Designing a minibinder against bacterial thioredoxin

The target is bacterial thioredoxin, a small protein that reduces disulfide bonds.

Target sequence: MAAKAVTEHEWEAEVLQSPVPVLVDFWAIWCGPCRLIAPIVEELAVQYAGKLKVLKVDVDKEQNLAIRHGIMSIPTLLLFKNGQVVDQIVGALPKGVIEERVKRHLD

Starting binder, 73 residues: DKEALKKLIKKPKKMPSIFKSKGSLYALVAYNKKKGEYDPIQYTTEKVVDKFKNELEEEYGDKKKYEIKIYKL

This is the structural model for those sequences.
Amino acid sequence: MAAKAVTEHEWEAEVLQSPVPVLVDFWAIWCGPCRLIAPIVEELAVQYAGKLKVLKVDVDKEQNLAIRHGIMSIPTLLLFKNGQVVDQIVGALPKGVIEERVKRHLD
Amino acid sequence: DKEALKKLIKKPKKMPSIFKSKGSLYALVAYNKKKGEYDPIQYTTEKVVDKFKNELEEEYGDKKKYEIKIYKL
């Protein structure tokens, strides 16, 4: 799986210090719409390998990460660039919409 | 289809901590007017559900094709 789980312990190194933009998928096991975007997120991880890092956060397991980032809806995709949030994509939006928003921040 | 919608937007057994103490859980869905089908979009809470509905009406897709609806769980 190209998209990997990340924990609070790993956050600094994996997200904030990443040399490439990072897309983080905040999700939960019980969340049906989260399952609808999972294949889109995986496709992006494969398509932009080397240019985009794609990570997943289970909001039930990593509650502090979700709270710290003000997650009030799931699924939520946060896009980090140089350690800062540059976009927030909320909801299971169509693939074209998600991809276009992510692409704007690559390179 | 009401039965398909109920499967798509089931209430979790345990309220997640990010929604805890924020009232009832809500779902936002898109109704596809041509197909007569629902597409689930997100779970959220009463405090912010109207804000997200308004954002989805601008962002989700063509208003001629989709209607964004709120369902309290």
């Amino acid at each position: 799986m190209a998209a990997k789980a990340v924990t609070e312990h790993e956050w600094e190194a994996e997200v904030l210090q990443s040399p490439v933009p990072v897309l983080v998928d905040f999700w939960a096991i019980w969340c049906g719409p989260c399952r609808l975007i999972a294949p889109i997120v995986e496709e992006l991880a494969v398509q932009y390998a080397g240019k985009l890092k794609v990570l997943k956060v289970d909001v039930d397991k990593e509650q502090n990460l979700a709270i710290r980032h003000g997650i009030m809806s799931i699924p939520t995709l946060l896009l980090f660039k140089n350690g800062q949030v540059v976009d927030q994509i909320v909801g299971a939006l169509p693939k074209g919409v998600i991809e276009e928003r992510v692409k704007r921040h690559l390179d | 289809d009401k039965e398909a919608l109920k499967k798509l937007i089931k209430k979790p057994k345990k309220m997640p901590s990010i929604f805890k103490s924020k009232g009832s859980l809500y779902a936002l869905v898109a109704y596809n007017k041509k197909k007569g089908e629902y597409d689930p979009i997100q779970y959220t809470t009463e405090k912010v559900v109207d804000k997200f509905k308004n954002e989805l009406e601008e962002e989700y897709g063509d208003k001629k094709k989709y209607e964004i609806k709120i369902y309290k769980l």

The target's site spans loops around W30, V59–D60, I71–P75 and G91–P94, strand residue V90, and helical residues including P33, L36, Q63 and I67. All structures and outcomes here are computed, and none has been checked by experiment. Each trial mutates the template, meaning the best design so far, and is compared with it. Residues belong to the binder unless identified as the target's.

1. What does F19→L/I41→E do? Prediction: Computed binding goes down sharply. In its loop, F19 contacts target W30, M72, S73 and I74, whereas leucine reaches only M72. On strand 2, glutamate keeps the backbone hydrogen bond to target A92 but loses isoleucine's contact with target G91. Lost nonpolar packing is a likely cause, though either mutation could be responsible.

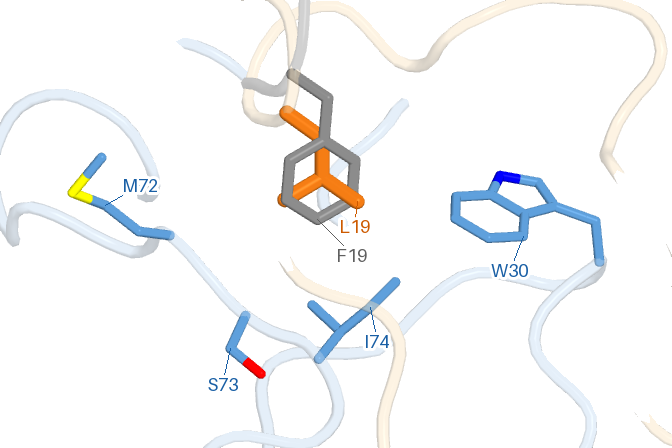
F19→L beside target W30, M72, S73 and I74, with the old side chain gray, the new one orange and target residues blue. Throughout, dashed lines are the polar contacts of just the one model drawn; the text counts only contacts that most of the models share.

2. How does I41→F fare? Prediction: It ranks far worse. I41 lies against target G91 and pairs its backbone with target A92, but the phenylalanine variant cannot be placed reliably on the target. The ring may fit poorly, although there are no dependable contacts to show this.

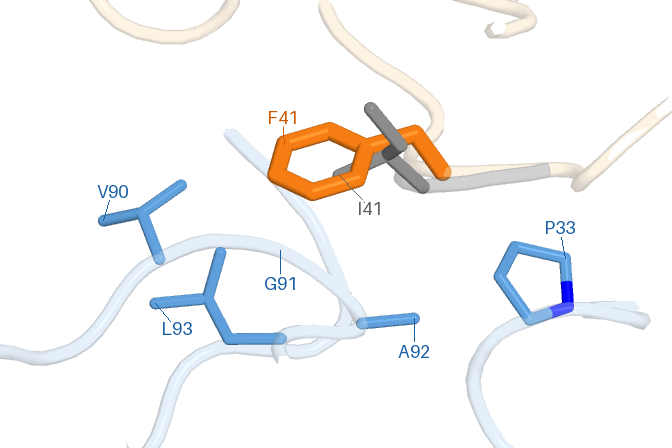
I41→F with target P33 and V90–L93.

3. What follows from P16→V/F52→I? Prediction: The design is a much poorer predicted binder. Valine keeps the loop's contact with target W30 and adds target V59 and D60. In helix 2, isoleucine only grazes target S73 and V90, which F52 covers. Losing the ring's reach or proline's rigidity may outweigh the added contacts.

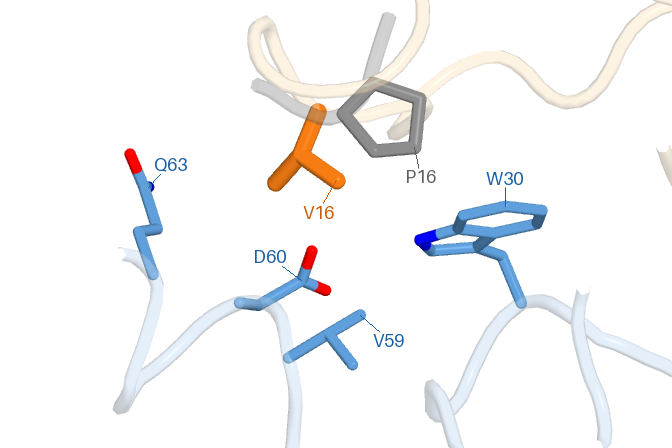
P16→V with target W30, V59, D60 and Q63.

4. What about P40→N? Prediction: Computed binding goes up, and this becomes the template. Proline, on strand 2, touches target P33 and L36. Asparagine instead hydrogen-bonds to the backbone of target V90 and rests against target L93, while L8 gains contact with target G32 and L36. A hydrogen-bond donor, which proline lacks, seems to suit this exposed stretch of target backbone.

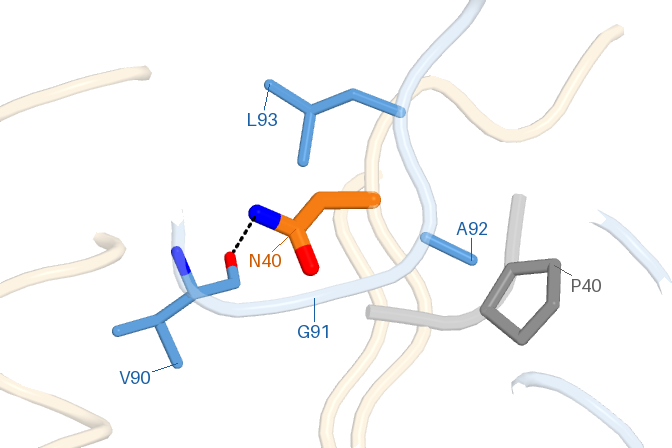
P40→N near target V90–L93, with the old binder laid onto the new pose.

5. What is the effect of L8→E/F19→Y/L25→S? Prediction: The design ranks worse. In helix 1, E8 trades contact with target P33 and L36 for a salt bridge to target R35. Y19 hydrogen-bonds to the backbone of target I71 but leaves target W30, S73 and I74. On strand 1, S25 loses a faint contact with target W30. The new polar bonds apparently do not repay the lost packing.

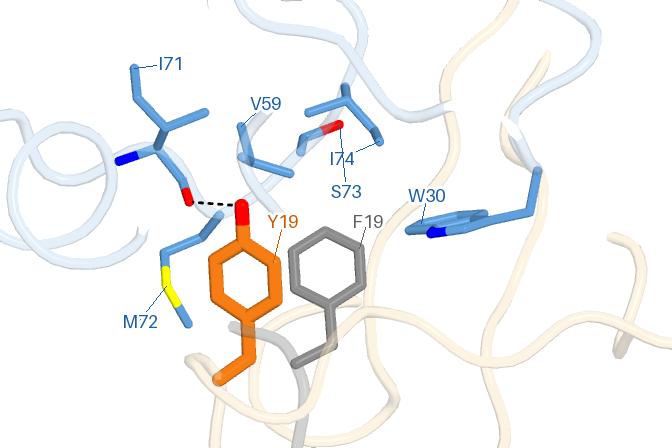
F19→Y with target W30, V59 and I71–I74.

6. Does I41→G change anything? Prediction: It is predicted to be strongly deleterious. Glycine keeps the backbone bond to target A92 but loses the contact with target P33 that isoleucine makes in this template. The branched side chain probably supplies both packing and strand stiffness.

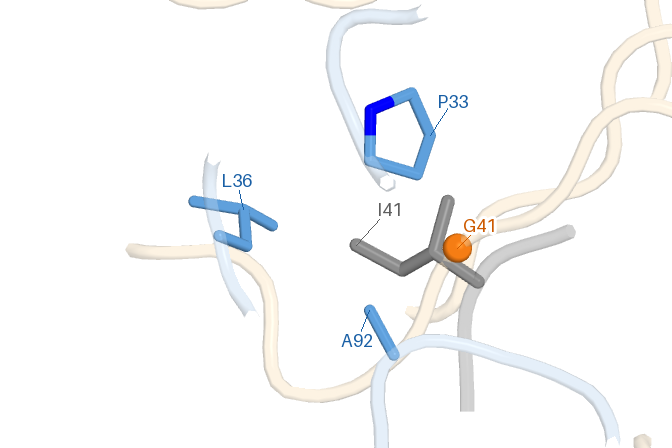
I41→G with target P33, L36 and A92.

7. How does L8→Y/Y60→M compare? Prediction: It ranks about the same, so the template stays. Leucine contacts target G32, P33 and L36, while tyrosine retains only L36. In a loop, M60 loses a marginal contact with target L93. Gains elsewhere, including a salt bridge from E59 to target R101, may compensate.

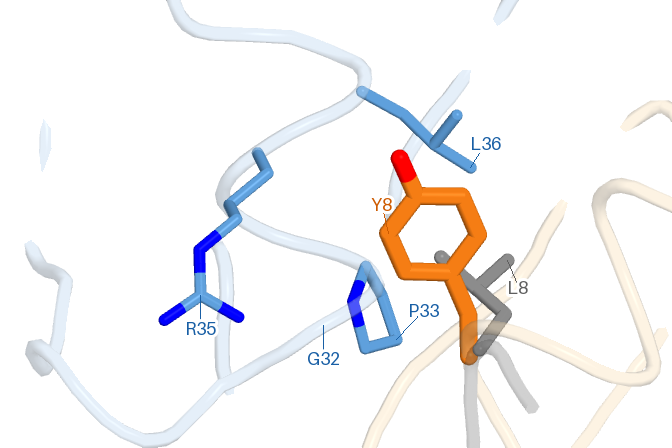
L8→Y with target G32, P33, R35 and L36.

8. What happens with T44→V? Prediction: The mutation is predicted to be neutral and is not kept. Valine preserves this strand 2 position's contact with target S73 but loses the hydrogen bond to the backbone of target M72. Since the two side chains are similar in shape, the hydroxyl appears dispensable.

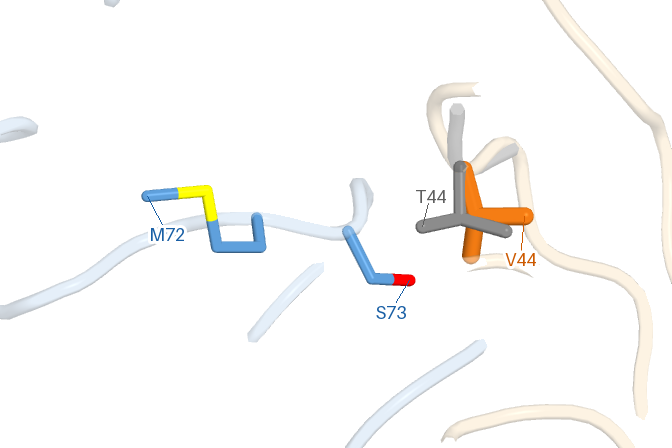
T44→V with target M72 and S73.

9. And I41→K? Prediction: The design is predicted to bind worse. Lysine keeps the contacts with target P33 and A92 and also reaches target L36, but L8 loses target G32 and L36. A long, charged side chain may suit this nonpolar patch less well and disturb neighbouring packing.

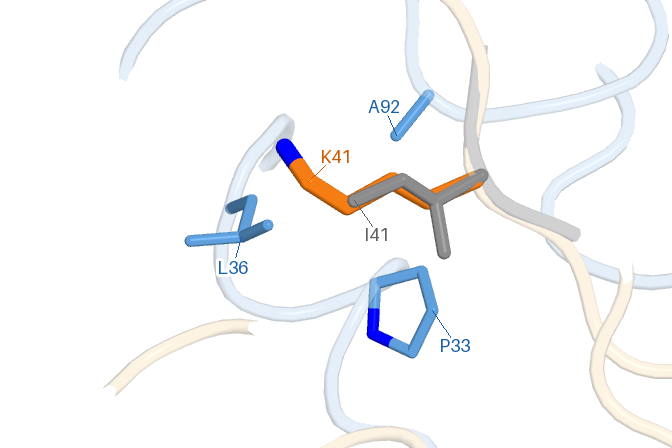
I41→K with target P33, L36 and A92.

10. Where does F19→Q/V48→Q/Y60→R rank? Prediction: It ranks far worse. Q19 holds none of phenylalanine's contacts with target W30 and M72–I74, and neighbouring I18 loses target V59 and Q63. Loop residue Q48 still meets target M72, and R60 remains peripheral. The contacts point to position 19, although this trial does not isolate it.

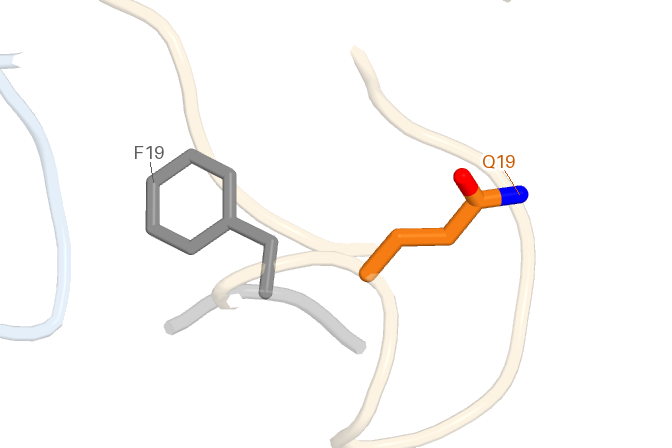
F19→Q with the old binder laid onto the new pose and no target residue close enough to draw.

11. What does K35→R do? Prediction: Computed binding is essentially unchanged, and the template stays. Neither side chain makes a lasting target contact from this loop, and both are positively charged.

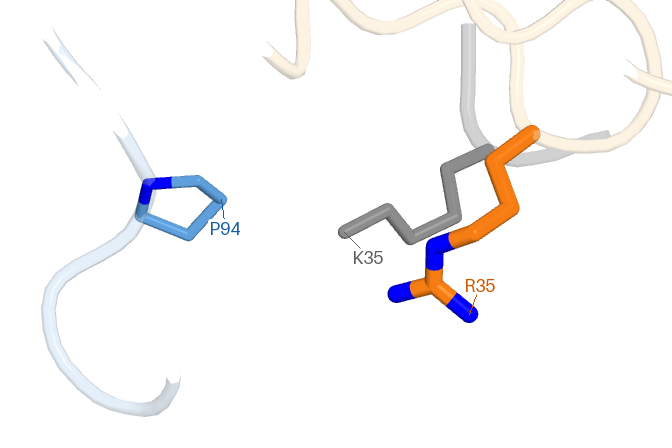
K35→R with target P94.

12. How does D39→A/Q42→L fare? Prediction: The design is a better predicted binder and becomes the template. Both positions lie on strand 2. A39, like aspartate, only skims target A92–P94, and L42 gives up a hydrogen bond to target S73 for light contact. Between them, N40 gains contact with target G91 and a hydrogen bond to the backbone of target A92. The benefit may therefore come indirectly, from a better-seated strand, and cannot be assigned to either mutation.

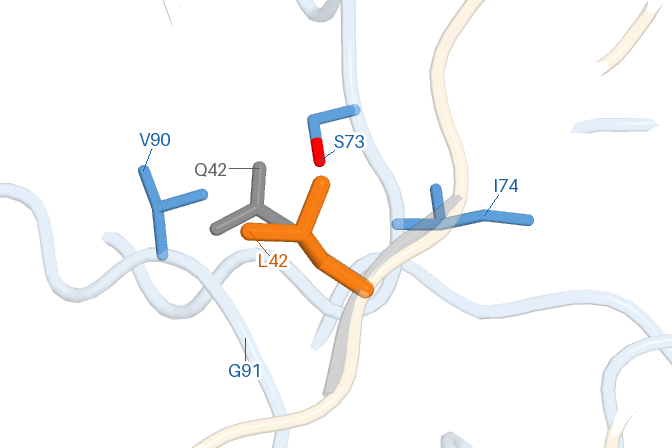
Q42→L with target S73, I74, V90 and G91.

13. What comes of N40→R/L42→M? Prediction: The pair is predicted to be neutral and is not carried forward. Arginine keeps the hydrogen bond to the backbone of target V90 but loses that to target A92, while methionine settles against target V90. Y38 gains contacts, and Y43 loses its bond to target S73. These changes plausibly cancel.

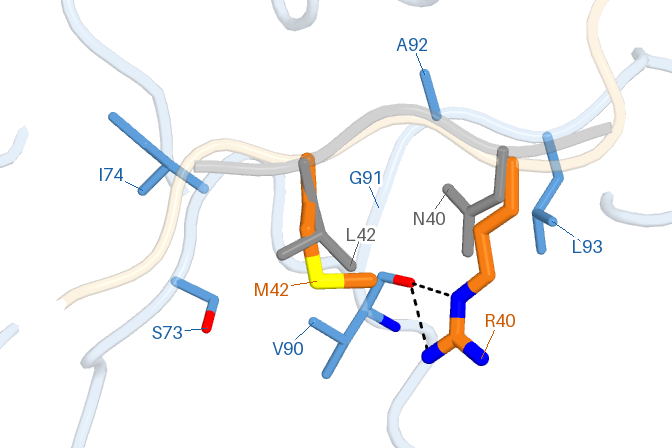
N40→R/L42→M with target S73, I74 and V90–L93.

14. What about P12→A? Prediction: Computed binding goes down. Both residues touch target W30 from a loop, and the only contact lost is between S17 and target Q63. The contacts explain little here, but proline may help hold the loop in shape.

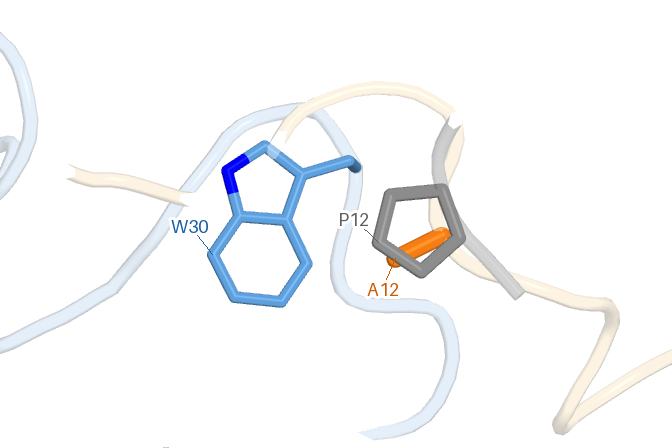
P12→A with target W30.

15. What happens with P16→L/I41→Y? Prediction: The design is a poorer predicted binder. L16 leaves target W30 and only brushes target Q63. Y41 keeps target P33 and A92 and adds target L36, while L8 loses target G32, P33 and L36. As with lysine, a longer residue at 41 may displace L8, though the loop mutation could also contribute.

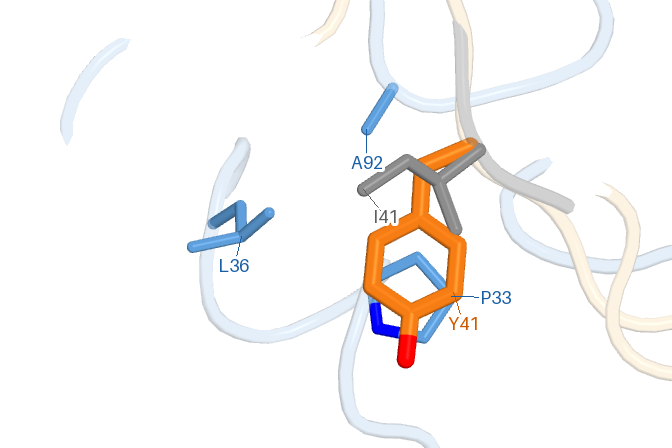
I41→Y with target P33, L36 and A92.

16. What is the effect of S17→E/S21→G/K35→T? Prediction: These loop mutations are predicted to be beneficial together and are kept. Serine at 17 hydrogen-bonds to target D60 and Q63, whereas glutamate lies along target Q63 and I67. I18 gains target I67 and I71, although F19 loses target W30. Positions 21 and 35 have no persistent target contact before or after. Broader packing against the target helix may explain the gain, but no mutation is tested alone.

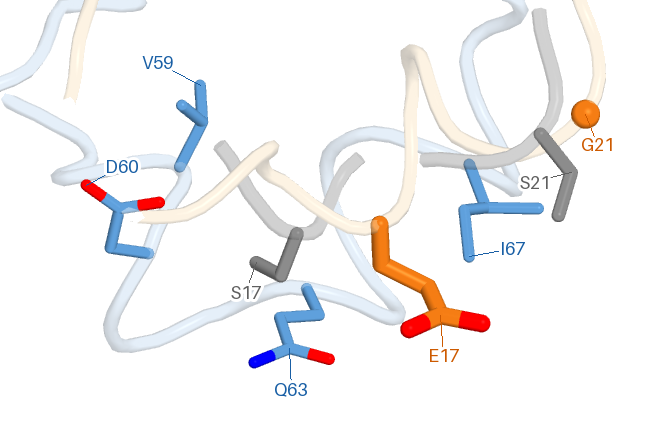
S17→E/S21→G with target V59, D60, Q63 and I67.

The best design overall comes from trial 16. It carries S17→E/S21→G/K35→T/D39→A/P40→N/Q42→L and ranks far better than the start.

Final sequence: DKEALKKLIKKPKKMPEIFKGKGSLYALVAYNKKTGEYANILYTTEKVVDKFKNELEEEYGDKKKYEIKIYKL

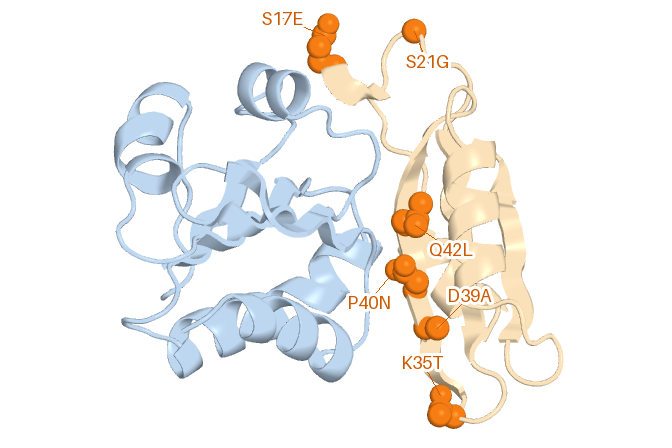
The final complex, with the target pale blue, the binder pale orange and side chains that differ from the start as orange spheres.

What does this target want from a binder? The predictions favor a strand that bonds to the target's backbone, with I41 pairing with target A92 and Y43 with target I74. Y43, never varied here, also covers target W30, C31 and P33. Position 40 favors a hydrogen-bond donor such as asparagine, and position 41 favors compact, branched, nonpolar isoleucine over every alternative tried. Position 44 accepts threonine or valine.

Around the strand, the predictions favor nonpolar packing: L8 against target P33 and L36, prolines 12 and 16 against target W30, I18 beside target A66 and I67, and phenylalanines 19 and 52 around target M72 and S73. They argue against glycine, charged or aromatic residues at 41, and against replacing those prolines or phenylalanines, although much of that evidence comes from combined mutations. Trading established packing for new polar bonds is not a reliable route to better predicted binding.